Fitting a minibinder to a Shewanella peptidase C39-like protein

The surface covered by this binder was a patch of short strands and loops on a peptidase C39-like domain-containing protein from Shewanella. It offered aliphatic and aromatic side chains, exposed backbone groups and a few charges. The binder, an 87-residue miniprotein, lay across it with two helices. All structures and binding effects described here were estimated by computation, and it would take experiments to confirm them.

The target sequence, possibly one domain of the full protein, was: MRIVNVLPQLQLSEEGVFVGNENNLISLRQGDVDGACGPYSLLMALITQNVLSREEVTDLSEQDGRTRLGKFWNNLYAFDTMVRDGTFDHDLSWLSETFKNHPNGKVFAKDLESSNTRGKVTEIAEAIDNGDPVIVGLDWQGGGAHWAVAVGYEAFDEQVTKIMLLDPGFSAPNISYWNAVLSVAKDDGELQEAGRLSCLHWAQGRSASTKCKLSECLQITVN

The starting binder was: SSDEEKEAAKKLDDLKYVLHEEVVFLWNNEEKVRNLLKVFKGMAEELEERFGVDAEKIVKIVDQLLEMDLEGNKEKAEEALEEIRNS

Computed backbone of the complex, before any changes:
């Protein structure tokens, strides 16, 4: 039996996917700085969990080093190499500590337990069923890394075949809850795990997928 | 205004196709399907109001889908979605 689940808090308007107030759009675009996909994915996950609003994230004119968001941006700036060379999972966990005692909810960033793709996608599906976005690391086959936010999944007979993403490297979705798809099994529900774990990343509006490997994953829980 | 109406009609045609793809994809999630249908209806009504594109039939079909038990009437709902796409 085929199912598709999406984070229950996601809503759609003519302007895009949002949480709570329809002004609170989740999708952020990282601009031309490729190394920023990690920090932007964390901010999108925090908007998804209603810890931050889109307005406060995008209002650079009111950055204050004493606020949690001001400290977040100051820390990101101080670690310029994270932006240029890409963000590692320990960097994202460290940045998330800025928000662990936020008034809107205690933020907890948890590495997934499994070390293989099958286990990771199962944990991602479980996190989504619990209302938690998962920041996912993608290692491109040709080299380089990327980060995006898992917000949904497709499964056949409880076997996950696709992960739906809000990807900061691409435009906001057009009348959809996601703008990219990570294929982790064949379309008929058979796993692609023929000795090497391969995923296909397909962004909305692109005609071809990019082969990648699922790497570090951080579940963003708010208590 | 004729160029604006043609652009709006093209946008509506694109939306009809995207709606069909997204609804079929999300079928088991009735809450999300209903959210998509409401958004599509609003966009179609806006195109009609602002640019004169004829969306009356499409909006009527969407209203029928919104009143339907979608899981219990899957074939009828798929026929309605095809009628939207082909209109």
């Amino acid at each position: 039996m085929r199912i598709v689940n999406v984070l229950p808090q996601l809503q759609l308007s003519e302007e895009g996917v949002f949480v709570g107030n329809e002004n609170n759009l989740i999708s952020l675009r990282q601009g031309d700085v490729d190394g920023a996909c990690g920090p932007y994915s964390l901010l999108m996950a925090l908007i998804t969990q209603n810890v931050l609003s889109r307005e406060e994230v995008t209002d650079l004119s009111e950055q204050d080093g004493r606020t949690r968001l001001g400290k977040f941006w100051n820390n990101l700036y101080a670690f310029d190499t994270m932006v240029r060379d890409g963000t590692f999972d320990h960097d994202l966990s460290w940045l998330s500590e800025t928000f662990k005692n936020h008034p809107n909810g205690k933020v907890f960033a948890k590495d997934l337990e499994s070390s293989n793709t099958r286990g990771k996608v199962t944990e991602i599906a479980e996190a989504i069923d619990n209302g938690d976005p998962v920041i996912v690391g993608l290692d491109w086959q040709g080299g380089g890394a990327h980060w995006a936010v898992a917000v949904g999944y497709e499964a056949f007979d409880e076997q996950v075949t696709k992960i739906m993403l809000l990807d900061p490297g691409f435009s906001a979705p057009n009348i959809s809850y996601w703008n990219a798809v990570l294929s982790v099994a064949k379309d008929d529900g058979e796993l692609q795990e023929a000795g090497r774990l391969s995923c296909l990343h397909w962004a909305q509006g692109r005609s071809a997928s990019t082969k990648c490997k699922l790497s570090e994953c951080l579940q963003i829980t708010v208590n | 205004s004729s160029d604006e109406e043609k652009e709006a009609a093209k946008k509506l045609d694109d939306l009809k196709y995207v709606l069909h793809e997204e609804v079929v994809f999300l079928w088991n999630n009735e809450e999300k399907v209903r959210n998509l249908l409401k958004v599509f209806k609003g966009m179609a009504e806006e195109l009609e109001e602002r640019f004169g594109v004829d969306a009356e039939k499409i909006v009527k079909i969407v209203d029928q889908l919104l009143e339907m038990d979608l899981e219990g009437n899957k074939e009828k709902a798929e026929e309605a979605l095809e009628e939207i796409r082909n209109s």

On the binder's first helix, Val18 rested against target Ile175, Glu22 hydrogen-bonded to target Ser176, and Phe25 and Leu26 covered target Val4 and Trp178. On the second helix, Lys32 and Asn35 bonded to the backbone of the target's Pro8 to Leu12 stretch, while Leu36, Val39 and Phe40 made nonpolar contacts around target Leu12 and Ile175. Each trial mutated the best binder so far, called the baseline, and was compared with it.

In trial 1, Val39Leu/Met43Glu ranked far lower. Val39 had touched target Leu12, Ser13 and Glu14, and Met43 had lain against that same glutamate. The variant could not be placed reliably on the target. Charge repulsion from Glu43 or crowding by the longer leucine could have been responsible, but the two were not tested apart.

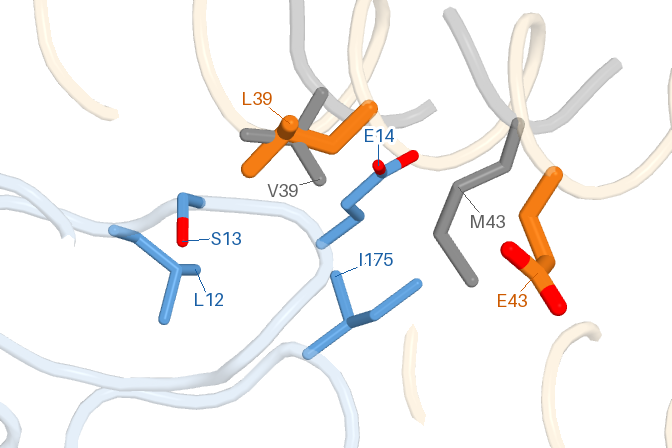
Val39Leu/Met43Glu near target Leu12, Ser13 and Glu14, with old side chains in gray, new ones in orange and target residues in blue. Dashes in these pictures mark polar contacts in a single prediction; only those that persist from model to model count as bonds in the text.

In trial 2, Lys11Arg/Val18Gln/Glu22Gln/Phe25Tyr ranked higher and became the baseline. Gln18 hydrogen-bonded to the backbone of target Ile175, which a valine side chain cannot do. Gln22 kept the bond to target Ser176, added one to the backbone of target Tyr177 and touched target Trp178. Tyr25 kept the packing of Phe25 but lost its backbone's bond to target Arg2, and Arg11 grazed target Asn174, where lysine had made no lasting contact. The new amide hydrogen bonds offered a plausible explanation, although this trial could not divide the credit.

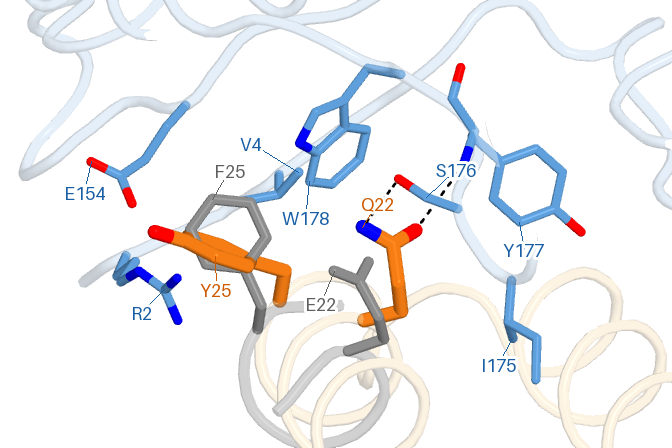
Phe25Tyr and Glu22Gln with target Arg2, Val4, Ser176, Tyr177 and Trp178.

Trial 3, Asn35Leu/Leu36Trp, was strongly disfavored by the calculation. Asn35 had bonded to target Tyr177 and the backbone of target Leu12, while Leu36 had nestled among target Leu12, Ile175 and Tyr177. No dependable binding arrangement emerged. Leucine cannot make those side-chain hydrogen bonds, and tryptophan may have been too large for its site.

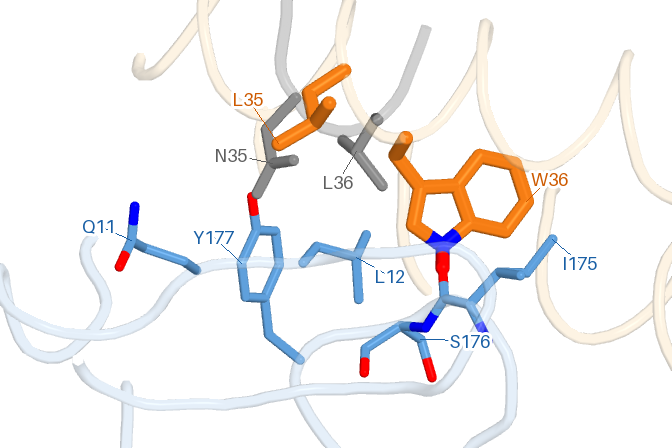
Asn35Leu/Leu36Trp beside target Leu12, Ile175 and Tyr177.

With Leu15Phe/Gln22Glu in trial 4, the modelled interface deteriorated sharply. Phe15 kept leucine's contact with target Ile175 and also reached target Asn174, but Glu22 lost the bond to the backbone of target Tyr177. Binder Phe40 also parted from target Ile175. The added ring contact apparently did not make up for these losses.

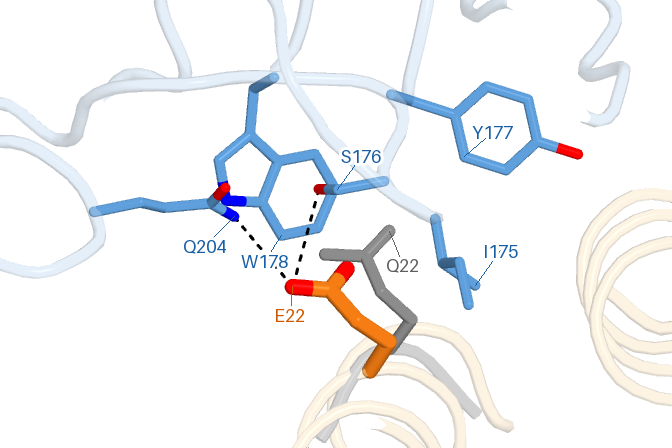
Gln22Glu next to target Ser176, Tyr177 and Trp178.

Trial 5 tested Leu36Phe alone, and it ranked much lower. The ring still touched target Leu12 and Ile175 but lost leucine's contact with target Tyr177. Both side chains are hydrophobic, so shape probably mattered, with a branched chain fitting among these residues better than a flat ring.

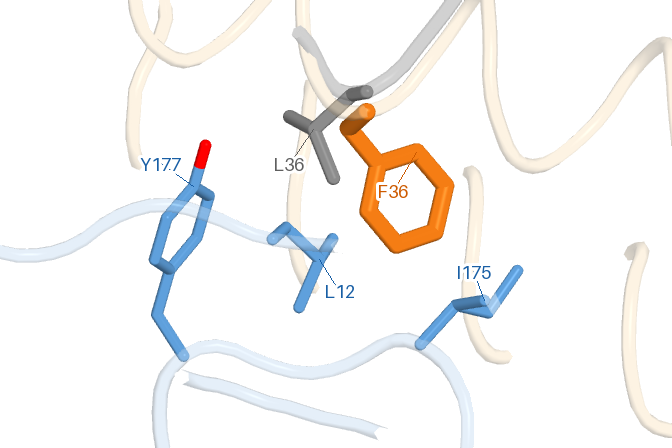
Leu36Phe among target Leu12, Ile175 and Tyr177.

Asn35Tyr, in trial 6, was heavily disfavored. Tyrosine only brushed target Gln11 and Tyr177, giving up asparagine's hydrogen bonds to target Tyr177 and the Leu12 backbone. Its hydroxyl, at the end of a long, rigid side chain, was presumably in the wrong place for either partner.

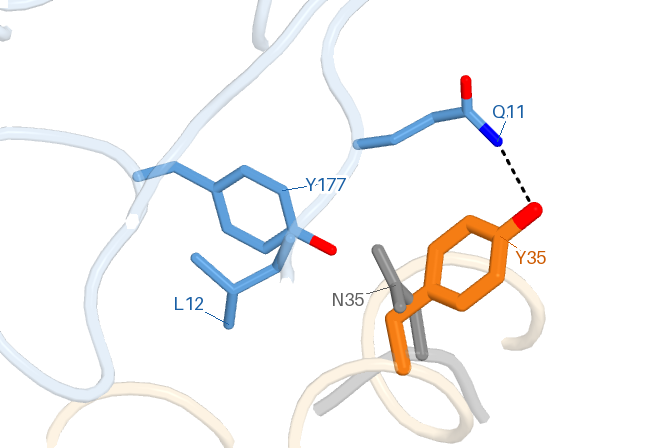
Asn35Tyr with target Gln11, Leu12 and Tyr177.

Trial 7 introduced Leu26Phe/Asn28Ala, and the modelled interface deteriorated. Phe26 added target Val6 to leucine's contacts, but Ala28, in the binder's loop, lost the hydrogen bonds to target Asn5 and the Val4 backbone. Binder Lys32 also released the backbone of target Pro8 and Leu10. The lost polar contacts may have outweighed the extra packing.

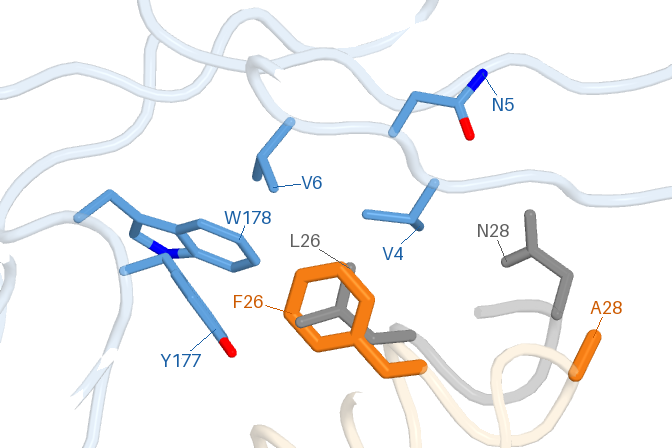
Leu26Phe/Asn28Ala near target Val4, Asn5, Val6, Tyr177 and Trp178.

In trial 8, Gln22His/Lys32Arg ranked far below the baseline. His22 held on to target Ser176 but missed the backbone of target Tyr177. Arg32 bonded to the target backbone at Leu7 and Leu10, where lysine had used Pro8 and Leu10, and also bonded to target Tyr177. Binder Leu36, meanwhile, lost contact with that tyrosine. Either mutation could have disturbed the fit.

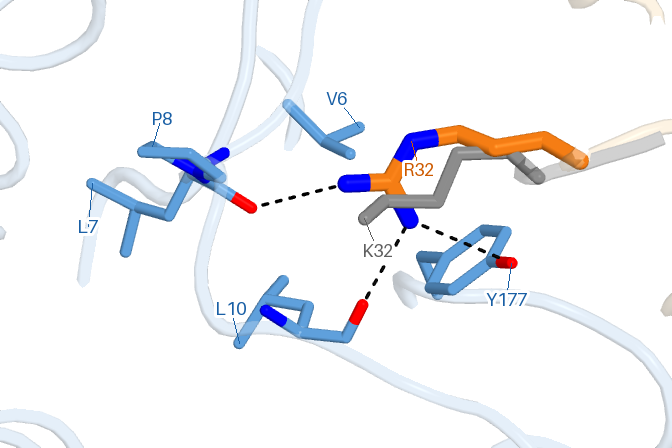
Lys32Arg beside target Leu7, Pro8, Leu10 and Tyr177.

Trial 9 combined Leu19Ile/Leu26Ile/Lys32Glu/Val39Ile, which the calculation strongly disfavored. The variant had no trustworthy position on the target. Lys32 had donated hydrogen bonds to the backbone of target Pro8 and Leu10, which a carboxylate cannot do, making the charge reversal a likely contributor. The isoleucines also reshaped side chains facing target Ile175, Val4 and Leu12.

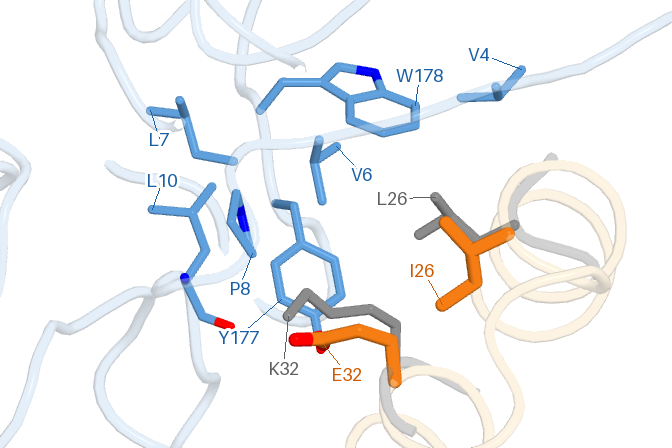
Lys32Glu and Leu26Ile, with the variant laid onto the earlier design's pose, near target Val4, Pro8, Leu10 and Tyr177.

Phe40Leu, in trial 10, made the modelled interface deteriorate greatly. Leu40 still touched target Ile175, but binder Leu36 no longer did, and binder Gln18 and Gln22 lost their bonds to the target backbone. The aromatic ring may therefore have helped to position its neighbors.

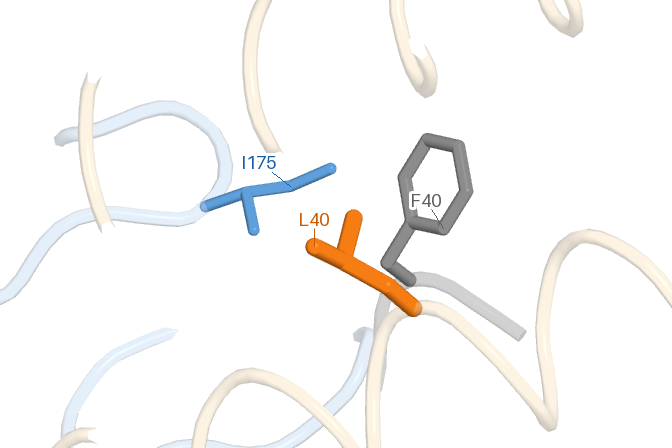
Phe40Leu against target Ile175.

Trial 11, Val24Asp, was favored by the calculation and carried forward into the baseline. Valine had scarcely reached target Arg2, whereas aspartate formed a salt bridge with it and also bonded to it through its own backbone. Pairing the charges seemed to outweigh the contacts that binder Leu26 and Asn28 lost with target Val4.

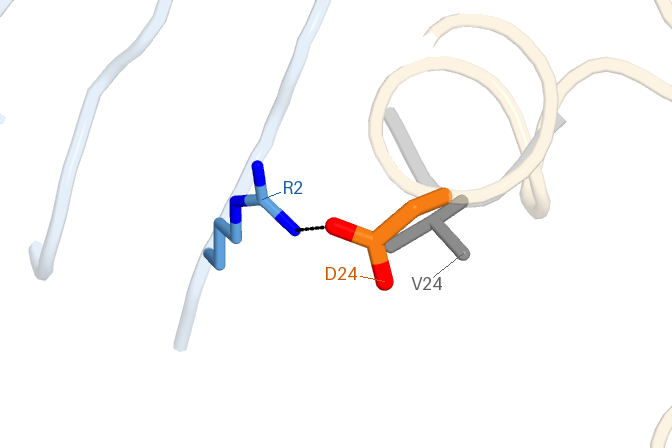
Val24Asp beside target Arg2.

In trial 12, Leu19Lys ranked far lower. Both side chains only skimmed target Ile175, so direct contact explained little. However, binder Gln18 lost its bond to the target backbone, and binder Leu36 left target Tyr177. A charge here may have unsettled the binder's own packing.

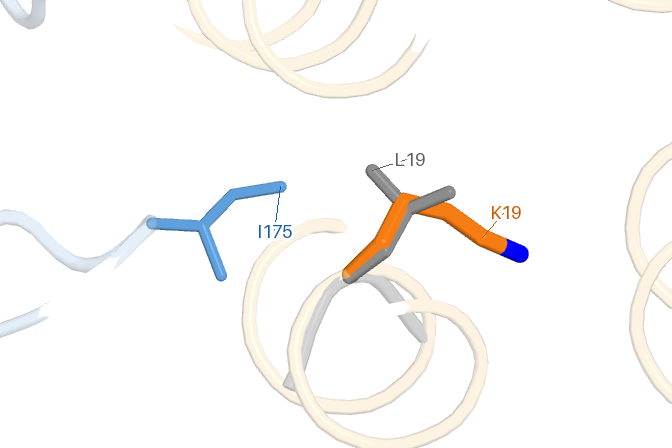
Leu19Lys near target Ile175.

Phe40Tyr, in trial 13, left the ranking essentially unchanged, and the baseline kept phenylalanine. Either ring lay against target Ile175. Together with the leucine result, this suggested that the ring mattered and that an added hydroxyl was merely tolerated.

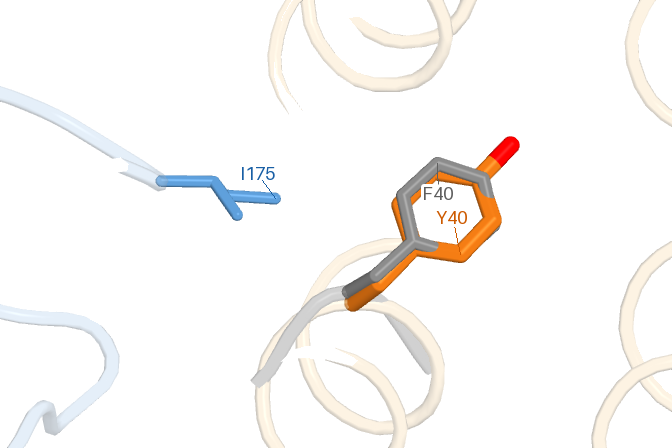
Phe40Tyr against target Ile175.

Trial 14 tested Gln22Glu by itself, and it was strongly disfavored. Contacts with target Ser176 and Trp178 survived, but the bond to the backbone of target Tyr177 vanished again, as did that from binder Gln18 to target Ile175. Glutamine and glutamate have nearly the same shape, so the likely cause was the exchange of a neutral hydrogen-bond donor for a charged acceptor.

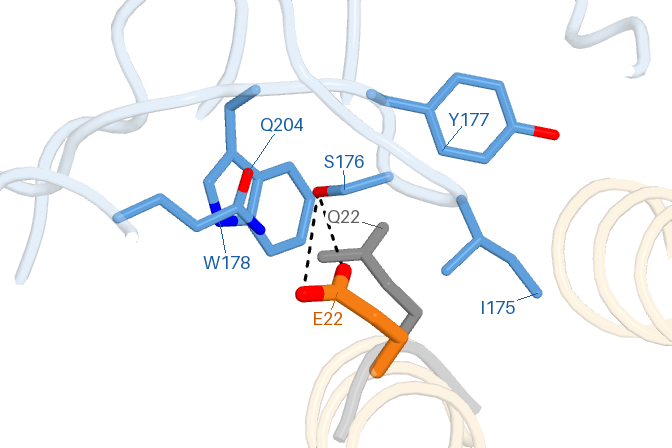
Gln22Glu with target Ile175, Ser176, Tyr177 and Trp178.

Under Asp24Leu/Tyr25Glu/Leu36Lys/Phe40Met in trial 15, the modelled interface deteriorated severely. No convincing complex was predicted. The mutations removed the acid paired with target Arg2 and a ring lying on target Ile175, and put charges where Tyr25 and Leu36 had covered largely nonpolar target surface. Any of these could have contributed.

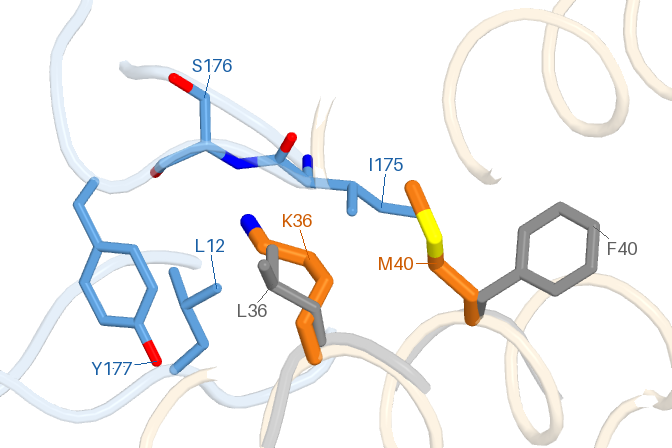
Leu36Lys and Phe40Met, with the variant laid onto the earlier design's pose, near target Leu12, Ile175 and Tyr177.

Trial 16, Asp24Ile/Gly42Asn, ranked lower. Ile24 made only glancing contact with target Arg2, as valine once had. Asn42 gained a hydrogen bond to target Glu14, which glycine had hardly approached, but this apparently did not repay the loss of the salt bridge.

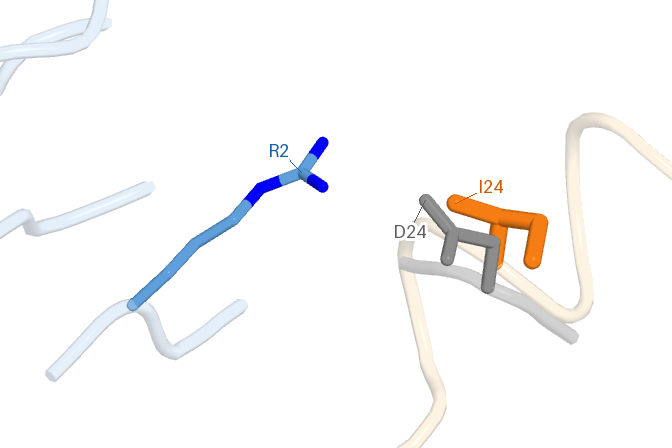
Asp24Ile beside target Arg2.

In trial 17, Gln18Ile/Phe40Leu was heavily disfavored. Both new side chains touched target Ile175, but Ile18 could not bond to its backbone. As in trial 10, binder Gln22 lost its bond to target Tyr177 and binder Leu36 lost packing. Since Phe40Leu had been very costly alone, the effect of Gln18Ile remained uncertain.

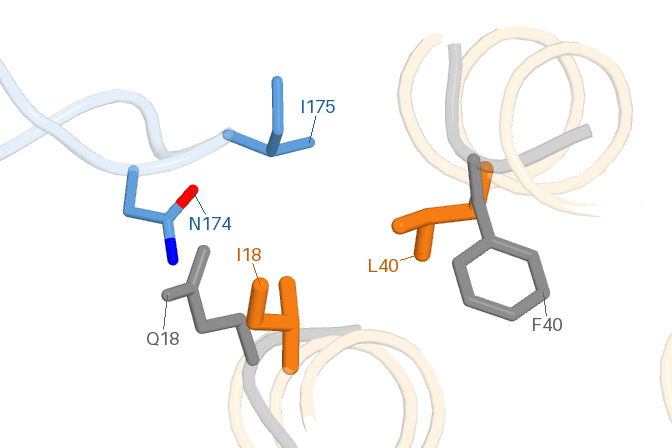
Gln18Ile/Phe40Leu near target Asn174 and Ile175.

With Leu15Tyr/Asn35Glu in trial 18, the modelled interface improved, and both mutations joined the baseline. Tyr15 lay against target Ile175 as leucine had. Glu35 preserved the bonds to target Tyr177 and the Leu12 backbone, and added contact with target Gln11. Elsewhere, binder Tyr25 exchanged target Arg2 for Lys162, and binder Lys32 lost its bond to target Pro8. Glutamate's longer reach may have helped, but neither mutation was tested alone.

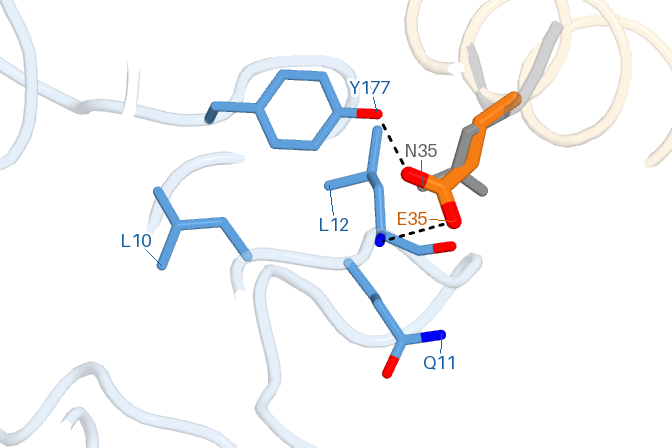
Asn35Glu with target Leu10, Gln11, Leu12 and Tyr177.

This design was the best overall and ranked far higher than the start, with a confidently predicted interface. It carried Lys11Arg/Leu15Tyr/Val18Gln/Glu22Gln/Val24Asp/Phe25Tyr/Asn35Glu.

Its sequence was: SSDEEKEAAKRLDDYKYQLHEQVDYLWNNEEKVRELLKVFKGMAEELEERFGVDAEKIVKIVDQLLEMDLEGNKEKAEEALEEIRNS

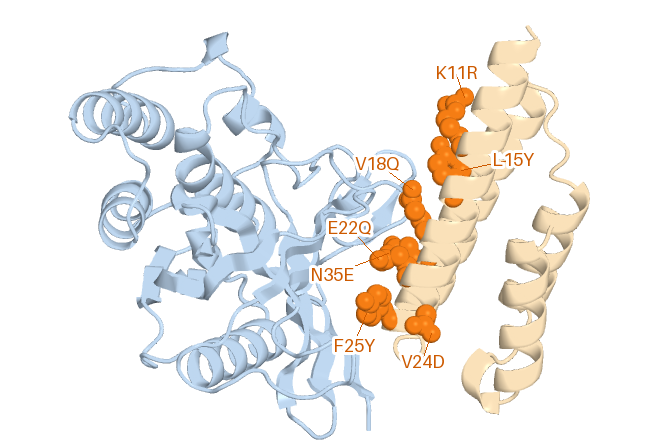
The whole final complex, with the target in pale blue, the binder in pale orange and side chains that differ from the start as orange spheres.

Against this target, the predictions favored closely fitted nonpolar contacts surrounded by hydrogen bonds to the target backbone. The nonpolar part came from leucine at binder position 36, among target Leu12, Ile175 and Tyr177, and phenylalanine or tyrosine at 40. An aromatic ring at 25 and leucine at 26 covered the area around target Trp178.

Among the binder's polar positions, the clearest predicted preferences were glutamine at 22, for target Ser176 and the Tyr177 backbone, and aspartate at 24, for target Arg2. Position 35 suited asparagine or glutamate, both able to accept a bond from the backbone of target Leu12. Glutamine at 18 and lysine at 32 also reached the target backbone, though their support came only from combined mutations.

The predictions argued against aromatic rings at binder positions 35 and 36, leucine at 40, glutamate at 22 and lysine at 19, and less certainly against acids at 25, 32 and 43. Overall, they favored side chains that added a well-matched polar contact while leaving the packing around target Ile175 and Tyr177 intact.